Side-chain replacements in a minibinder against Pseudomonas methionine aminopeptidase

The target is methionine aminopeptidase from Pseudomonas, possibly a single domain of it.

Target sequence: MTGDKKVCSPEALSELPAPVETAMTVDFGVVVDGYLFNAARVGNVYTASLYFDHAQTIANGSTVVTPPCEEVFCVKGFKLVRSLNGADHYVIVTEYGVA

Starting binder: MLTKEEIKEKLKKLIEENKEEFDDFEFKFIGKNAILIVKFSDKTKFKFNLGYIVDFTDKNVKEIFELILIYYKIKKKQ

The two are predicted to dock like this:
């Protein structure tokens, strides 16, 4: 008895957006709680595709809305933000409407 | 700062006030994470993880609503 041999996809290892892979090589000086891809912002909240949730409770590629955040600094075109309660840091990897 | 129920009701109200844009709305909790599922009138469906939905103001609720619409418009162009 042989079952279906096509169970796992090797594409799972290569499904990361290239900009997220690049951002992961950068040292921001803090523990990064997640990488935000294709982010949109209104006021101090973002919606984006989340990658590498540090808490490991939210799957890669999930669409999230952040708590209210403040900008901390930019490194190599990546923006580090911090939740206003200080609990979380996110890297804005790409943002709509930003060059 | 708004309570979780206040945020839920304000988002629900905003969505209901804009029924021409939205077909359906569901707000639920999975663990401590608030999950908003929105179906637009063109059948496009998004699931947003709002996290613990703490520290949001009335202004932030309006910003979240605006983000949902902006994100829909961005994705519609793709």
């Amino acid at each position: 008895m042989t079952g279906d041999k096509k169970v796992c996809s090797p594409e799972a290892l290569s499904e990361l957006p290239a900009p997220v892979e690049t951002a992961m090589t950068v040292d921001f000086g803090v523990v990064v709680d997640g990488y935000l891809f294709n982010a949109a912002r209104v006021g101090n909240v973002y919606t984006a595709s989340l990658y590498f949730d540090h808490a490991q409770t939210i799957a890669n590629g999930s669409t999230v809305v952040t708590p209210p955040c403040e900008e901390v600094f930019c490194v190599k075109g990546f923006k580090l933000v911090r939740s206003l309660n200080g609990a979380d840091h996110y890297v804005i990897v790409t943002e709509y409407g930003v060059a | 700062m708004l309570t979780k129920e206040e945020i839920k009701e304000k988002l629900k109200k905003l969505i209901e006030e804009n029924k021409e844009e939205f077909d359906d709305f569901e707000f639920k909790f999975i663990g401590k994470n608030a999950i908003l599922i929105v179906k637009f009138s063109d059948k496009t469906k998004f699931k947003f993880n709002l996290g613990y939905i703490v520290d949001f103001t009335d202004k932030n609720v309006k910003e979240i609503f605006e983000l949902i619409l902006i994100y829909y418009k961005i994705k519609k162009k793709q």

Nothing here was tested at the bench: all structures and effects on binding are computed predictions.

Trial 1. Asn49Ile + Glu66Val + Tyr71Leu was made on the starting binder, the initial template. Asn49, in the binder's third strand, lay against the target's Ile58 and Val64 and made backbone hydrogen bonds with Thr63 and Val65. In its second helix, Glu66 touched target Val42, and Tyr71 touched Thr47 and Thr63. The predicted verdict was greatly reduced binding. No reliable complex emerged, so no replacement could be singled out.

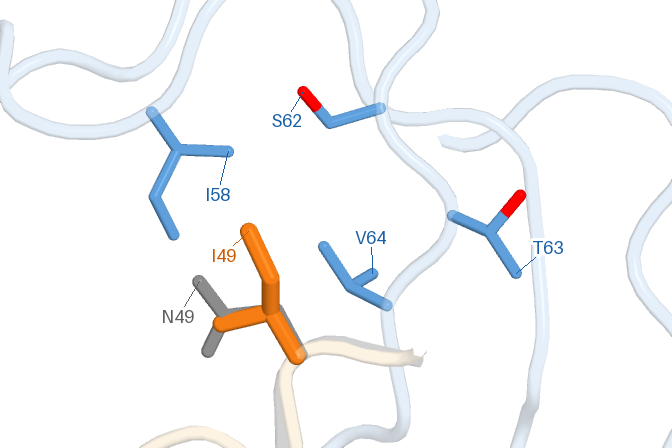
Asn49Ile near target Ile58, Ser62, Thr63 and Val64, with the old side chain gray, the new one orange and target residues blue. Throughout, dashed lines are the polar contacts of just the one model drawn; some don't hold up in repeat predictions, and the text doesn't count them.

Trial 2. Leu50Val + Phe56Pro changed a strand residue resting on target Val65 and a loop residue against target Val45, Pro67 and Pro68. With these in place, the binder was predicted to bind far worse, and its position became uncertain. Both replacements shrink hydrophobic side chains, and proline also constrains the backbone, so either could have been responsible.

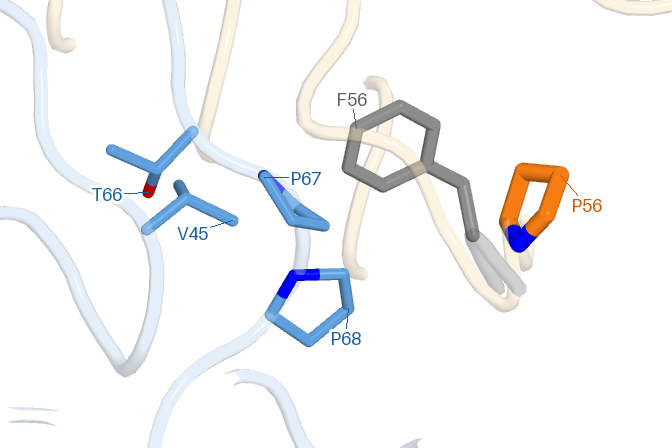
Phe56Pro laid onto the template's pose, with target Val45, Thr66, Pro67 and Pro68.

Trial 3. Asn33Val altered a residue in the binder's second strand that only grazed target Thr57 and Ile58. The modelled binder came out much looser than the template, with no dependable pose. Such faint contacts do not explain so large a loss.

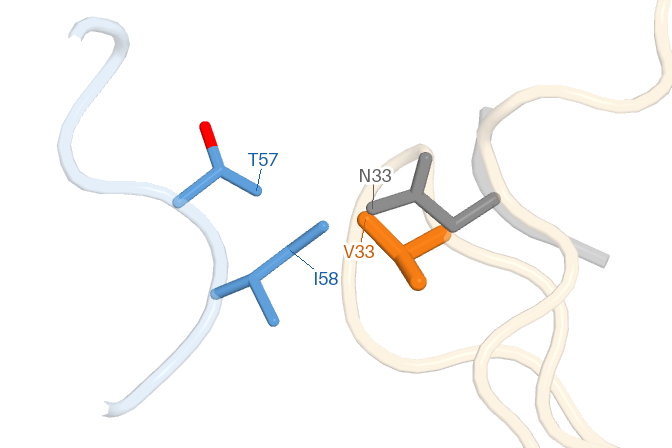
Asn33Val beside target Thr57 and Ile58.

Trial 4. Leu67His replaced a second-helix leucine nestled among the target's Ala40, Arg41, Val42, Val45, Tyr46 and Thr47. Predicted affinity was severely compromised, and the binder could not be placed with confidence. A flat, polar ring probably suits this largely nonpolar patch less well than leucine does.

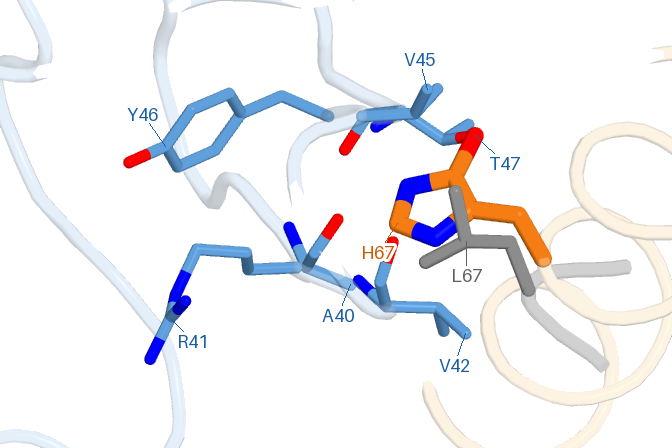
Leu67His among target Ala40, Arg41, Val42, Val45, Tyr46 and Thr47.

Trial 5. Leu67Phe + Tyr71Phe put a benzene ring in that same patch and removed the hydroxyl from the tyrosine beside target Thr47 and Thr63. I read the prediction as a large loss in affinity. No convincing pose remained. Phenylalanine may be too bulky at 67, though the missing hydroxyl could also have mattered.

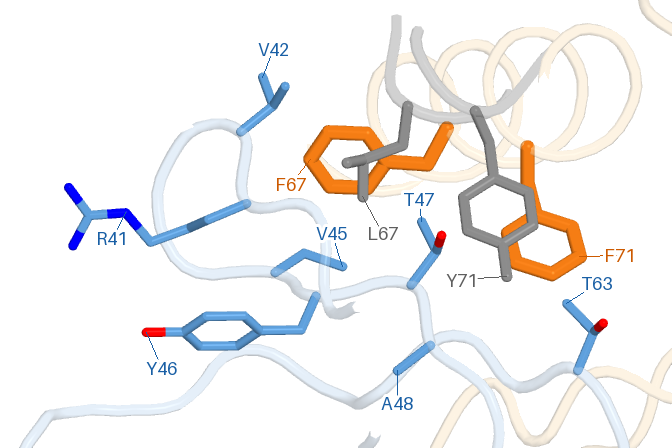
Leu67Phe + Tyr71Phe with target Arg41, Val42, Val45, Tyr46, Thr47, Ala48 and Thr63.

Trial 6. Asn49Gln + Glu66Asp lengthened the strand residue beside target Ile58 and Val64 and shortened the helix residue on target Val42. The computed verdict was sharply reduced binding. Both replacements keep their polarity and charge, and without a trustworthy complex the cause stayed unclear.

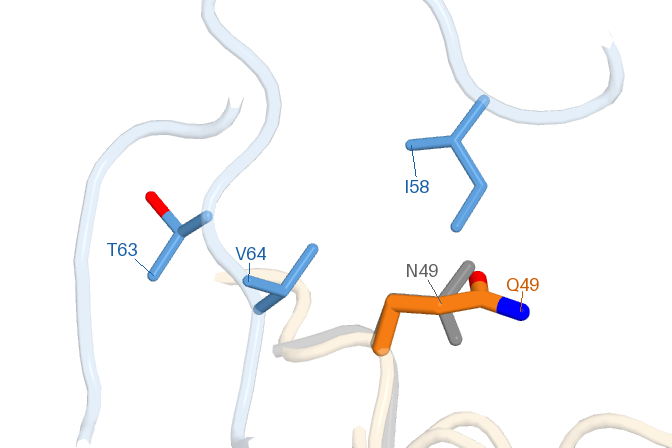
Asn49Gln near target Ile58, Thr63 and Val64.

Trial 7. Ile64Ala + Ile70Glu changed two residues in the binder's second helix. Ile64 had brushed target Val45 and Val65, and Ile70 had brushed Ala40 and Val42. This binder was expected to bind much worse, and it found no settled position. The isoleucines may support the binder's own fold, or a new charge may be unwelcome beside nonpolar target residues.

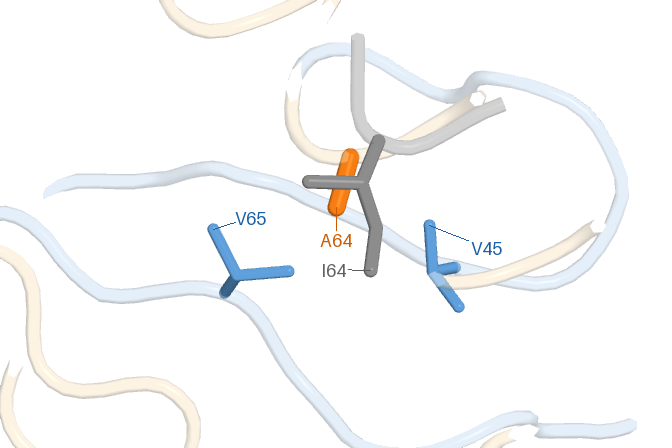
Ile64Ala near target Val45 and Val65.

Trial 8. Asn33Asp + Leu67Phe added a charge at the fringe of target Thr57 and Ile58 and enlarged the leucine in the patch around target Val42 and Val45. The model made it far looser than the template, without a credible pose. Phe67 was shared with trial 5, which cast suspicion on it, but position 33 had also proved sensitive.

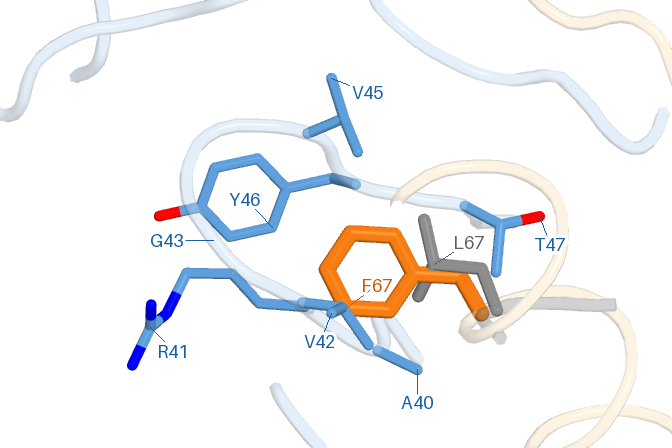
Leu67Phe laid onto the template's pose, with target Ala40, Arg41, Val42, Gly43, Val45, Tyr46 and Thr47.

Trial 9. Phe48Thr + Asn49Ile changed neighbors in the binder's third strand. Phe48 had covered target Thr63 and Val65, while Asn49 faced Ile58 and Val64. Computed affinity was badly compromised, and the docking was uncertain. Trading a broad ring for small, polar threonine may have stripped away useful packing, although that replacement was not isolated.

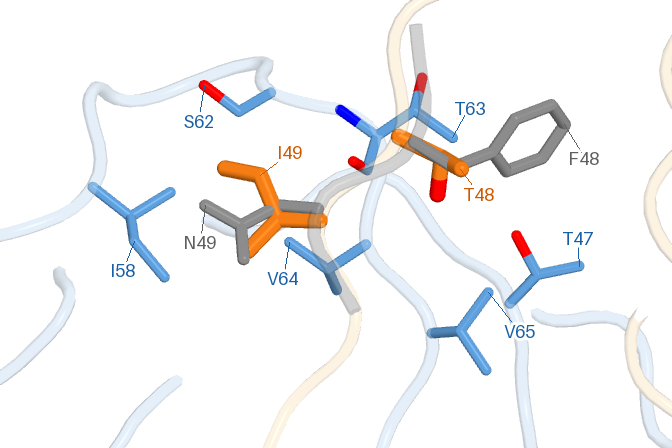
Phe48Thr + Asn49Ile with target Thr47, Ile58, Ser62, Thr63, Val64 and Val65.

Trial 10. Asn49Met + Leu67Phe replaced the asparagine beside target Ile58 and Val64 and the leucine in the patch around target Val42 and Val45. My reading of the model was a steep drop in affinity, with no reliable arrangement of the chains. Every design carrying Phe67 had fared badly, consistent with a poor fit, but each had another replacement too.

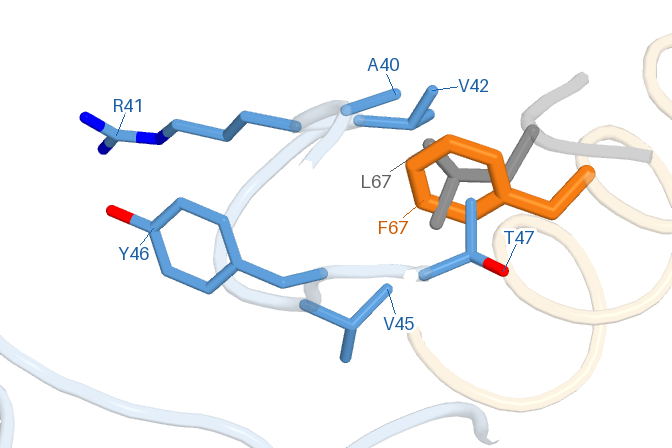
Leu67Phe among target Ala40, Arg41, Val42, Val45, Tyr46 and Thr47.

Trial 11. Glu63Ile changed a second-helix residue lying against target Val42 and Gly43. The predicted verdict was much weaker binding, again with no secure pose, so the starting binder remained the template. This spot may prefer a flexible, polar side chain to a stiff, branched one.

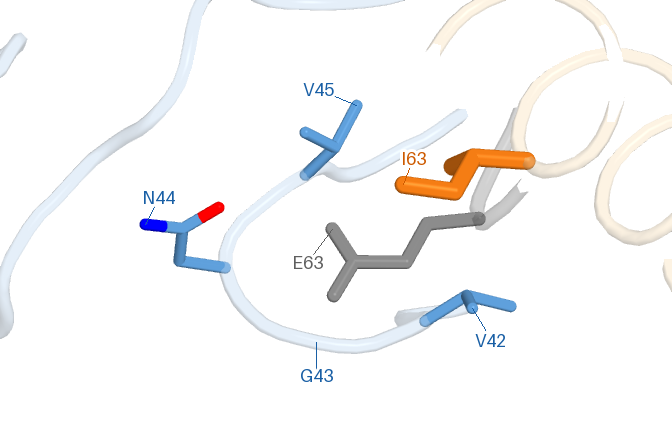
Glu63Ile near target Val42, Gly43, Asn44 and Val45.

Trial 12. Asp23Glu + Asn49Ile + Val54Gly touched three parts of the binder. Asp23, in the first strand, had no lasting target contact; Asn49 faced target Ile58 and Val64; and Val54, in a loop, skimmed target Pro68. With these in place, the binder was predicted to bind far better, and it became the template. Ile49 packed against target Ile58 and kept the backbone bonds to Thr63 and Val65, while Glu23 and Gly54 made no steady contact. Binder Gly51 gained a backbone hydrogen bond to target Val65, Asp55 reached target Pro68, and Phe56 reached target Thr66. Glycine may have let the loop settle closer, and isoleucine suits a strand with hydrophobic neighbors. Neither earned sole credit, especially as Ile49 had also appeared in losing trials 1 and 9.

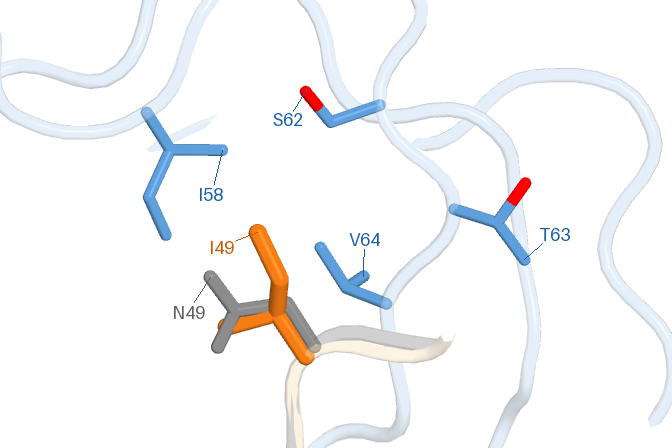
Asn49Ile beside target Ile58, Ser62, Thr63 and Val64.

Trial 13. Gly51Pro + Tyr52Asp + Leu67Asn changed two loop residues and the helix leucine in the patch around target Val42. Gly51 had bonded to the backbone of target Val65. Tyr52 had packed against target Pro67, Asn85, Ala87 and Asp88, hydrogen-bonding to the last. The modelled binder was far looser than the template. Pro51 touched target Ile58 but, lacking an amide hydrogen, lost the backbone bond. Asp52 put a negative charge beside target Asp88. Asn67 hydrogen-bonded to target Thr47 and the Val45 backbone but covered less of the patch, and binder Phe56 lost target Val45 and Thr66. Any of these could have contributed.

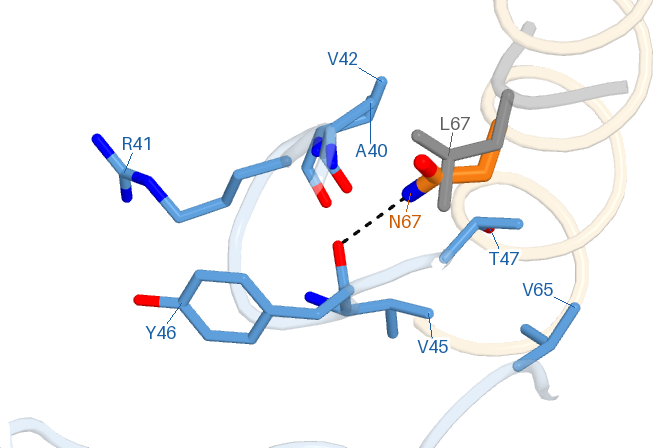
Leu67Asn with target Ala40, Arg41, Val42, Val45, Tyr46, Thr47 and Val65.

Trial 14. Lys47Glu + Tyr71His altered two binder residues near target Thr63. Lys47, in the third strand, just reached it, while Tyr71 packed against it and formed a hydrogen bond. Predicted affinity was improved, and both replacements were carried into the template. Glu47 and His71 made only glancing contact with Thr63, but binder Phe48 now packed on target Thr47. The smaller ring may have made room, though the contacts do not settle which replacement helped.

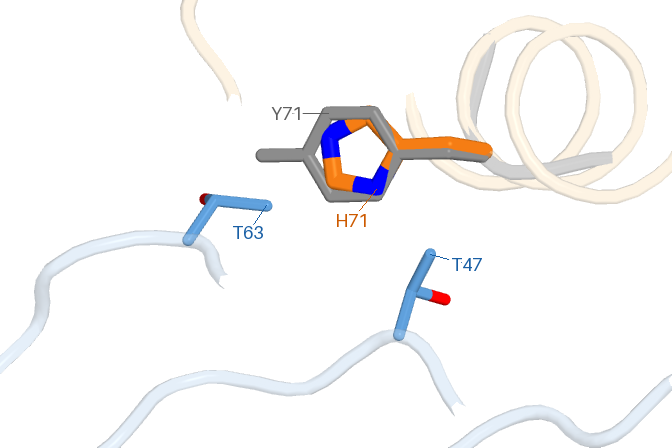
Tyr71His near target Thr47 and Thr63.

Trial 15. Ile49Thr + Asp55Lys + Ile70Pro changed the strand residue on target Ile58 and Val64, a loop residue that touched target Pro68 and hydrogen-bonded to Asn85, and a helix residue grazing target Ala40 and Val42. I read the prediction as a heavy loss in affinity. No believable pose survived. Proline could have broken the helix, but reduced hydrophobic packing at 49 and the charge reversal at 55 were also candidates.

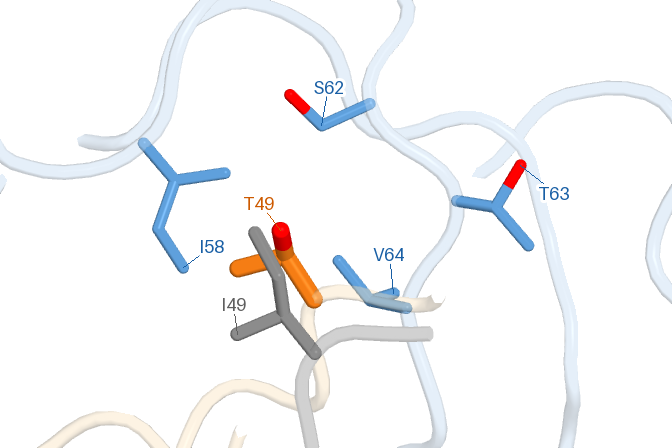
Ile49Thr laid onto the template's pose, with target Ile58, Ser62, Thr63 and Val64.

Trial 16. Asn60Thr + Glu63Arg + Glu66Phe reworked the binder's second helix, where Asn60 hydrogen-bonded to target Asn44 and both glutamates touched target Val42. The computed verdict was reduced binding, and the template stood. Thr60 touched target Pro68, and Phe66 stayed on Val42. Arg63 took over the bond to Asn44 and lay across Val42, Gly43 and Val45. Elsewhere, binder Tyr52 lost its packing on target Pro67 and Ala87 and its bond to Asp88, which may have outweighed the new contacts.

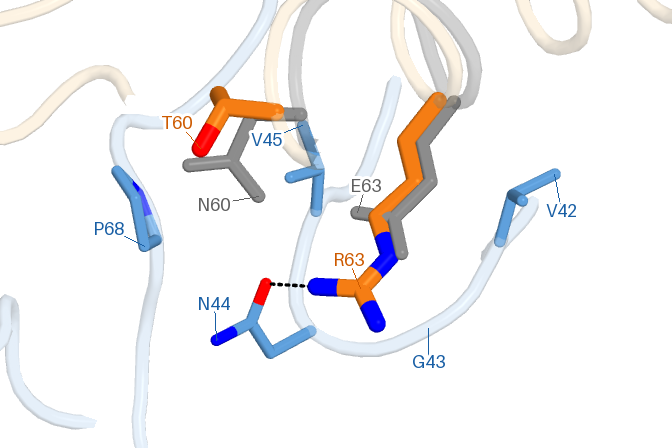
Asn60Thr + Glu63Arg with target Val42, Gly43, Asn44, Val45 and Pro68.

Trial 17. Gly51Ile added a side chain to the loop residue that bonded to the backbone of target Val65. With it in place, the binder was predicted to bind better, and the replacement was kept. Ile51 preserved that bond and packed against target Ile58, Val64 and Pro67, while binder Phe56 gained contact with Val65. Unlike proline, isoleucine could apparently cover this hydrophobic surface without sacrificing the backbone pairing.

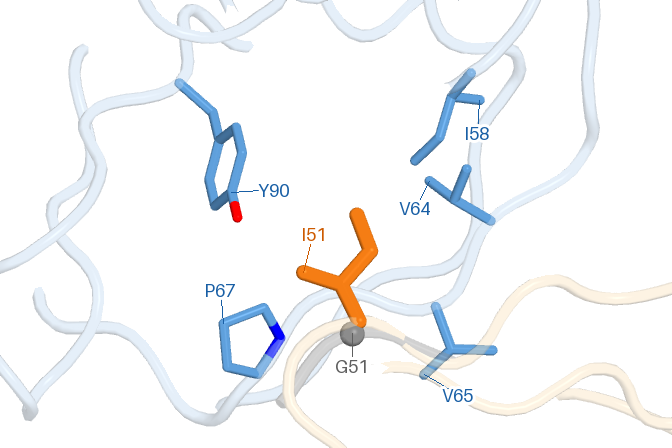
Gly51Ile with target Ile58, Val64, Val65, Pro67 and Tyr90.

The best design came from trial 17 and carried Asp23Glu + Lys47Glu + Asn49Ile + Gly51Ile + Val54Gly + Tyr71His. It was predicted to bind far better than the starting binder, with a confidently modelled interface.

Final binder: MLTKEEIKEKLKKLIEENKEEFEDFEFKFIGKNAILIVKFSDKTKFEFILIYIGDFTDKNVKEIFELILIHYKIKKKQ

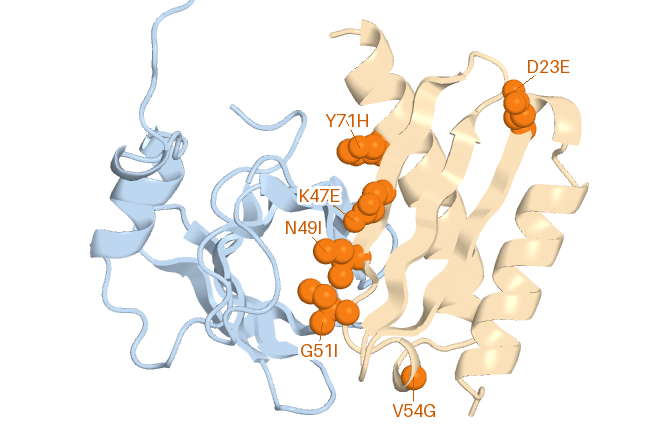
The whole final complex, with the target pale blue, the binder pale orange and side chains that differ from the start as orange spheres.

For this target, the predictions favor a binder that pairs its backbone with target Thr63 and Val65 through positions 49 and 51, and covers the surrounding surface with hydrophobic side chains. Isoleucine at both positions lay over target Ile58 and Val64, with the clearest evidence at 51. Binder Phe48, Leu50 and Phe56 gathered around target Val65, and Tyr52 supplied a ring for target Pro67 and a hydroxyl for Asp88.

On the helix, the predictions favor leucine at 67 for the patch around target Val42 and Val45, and glutamate at 63. The best design also kept binder Glu66 on target Val42 and Ile74 on target Tyr96, along with polar links from binder Asn60 to target Asn44 and binder Asp55 to target Asn85. Binder Tyr71's hydrogen bond proved dispensable.

The clearest replacements to avoid are Asn33Val, Glu63Ile and Leu67His, each predicted to be very costly alone. On evidence from combined replacements, the predictions also disfavor phenylalanine or asparagine at 67, smaller side chains at 48, 50, 56 and 64, proline at 51 or within the helix, and a negative charge facing target Asp88.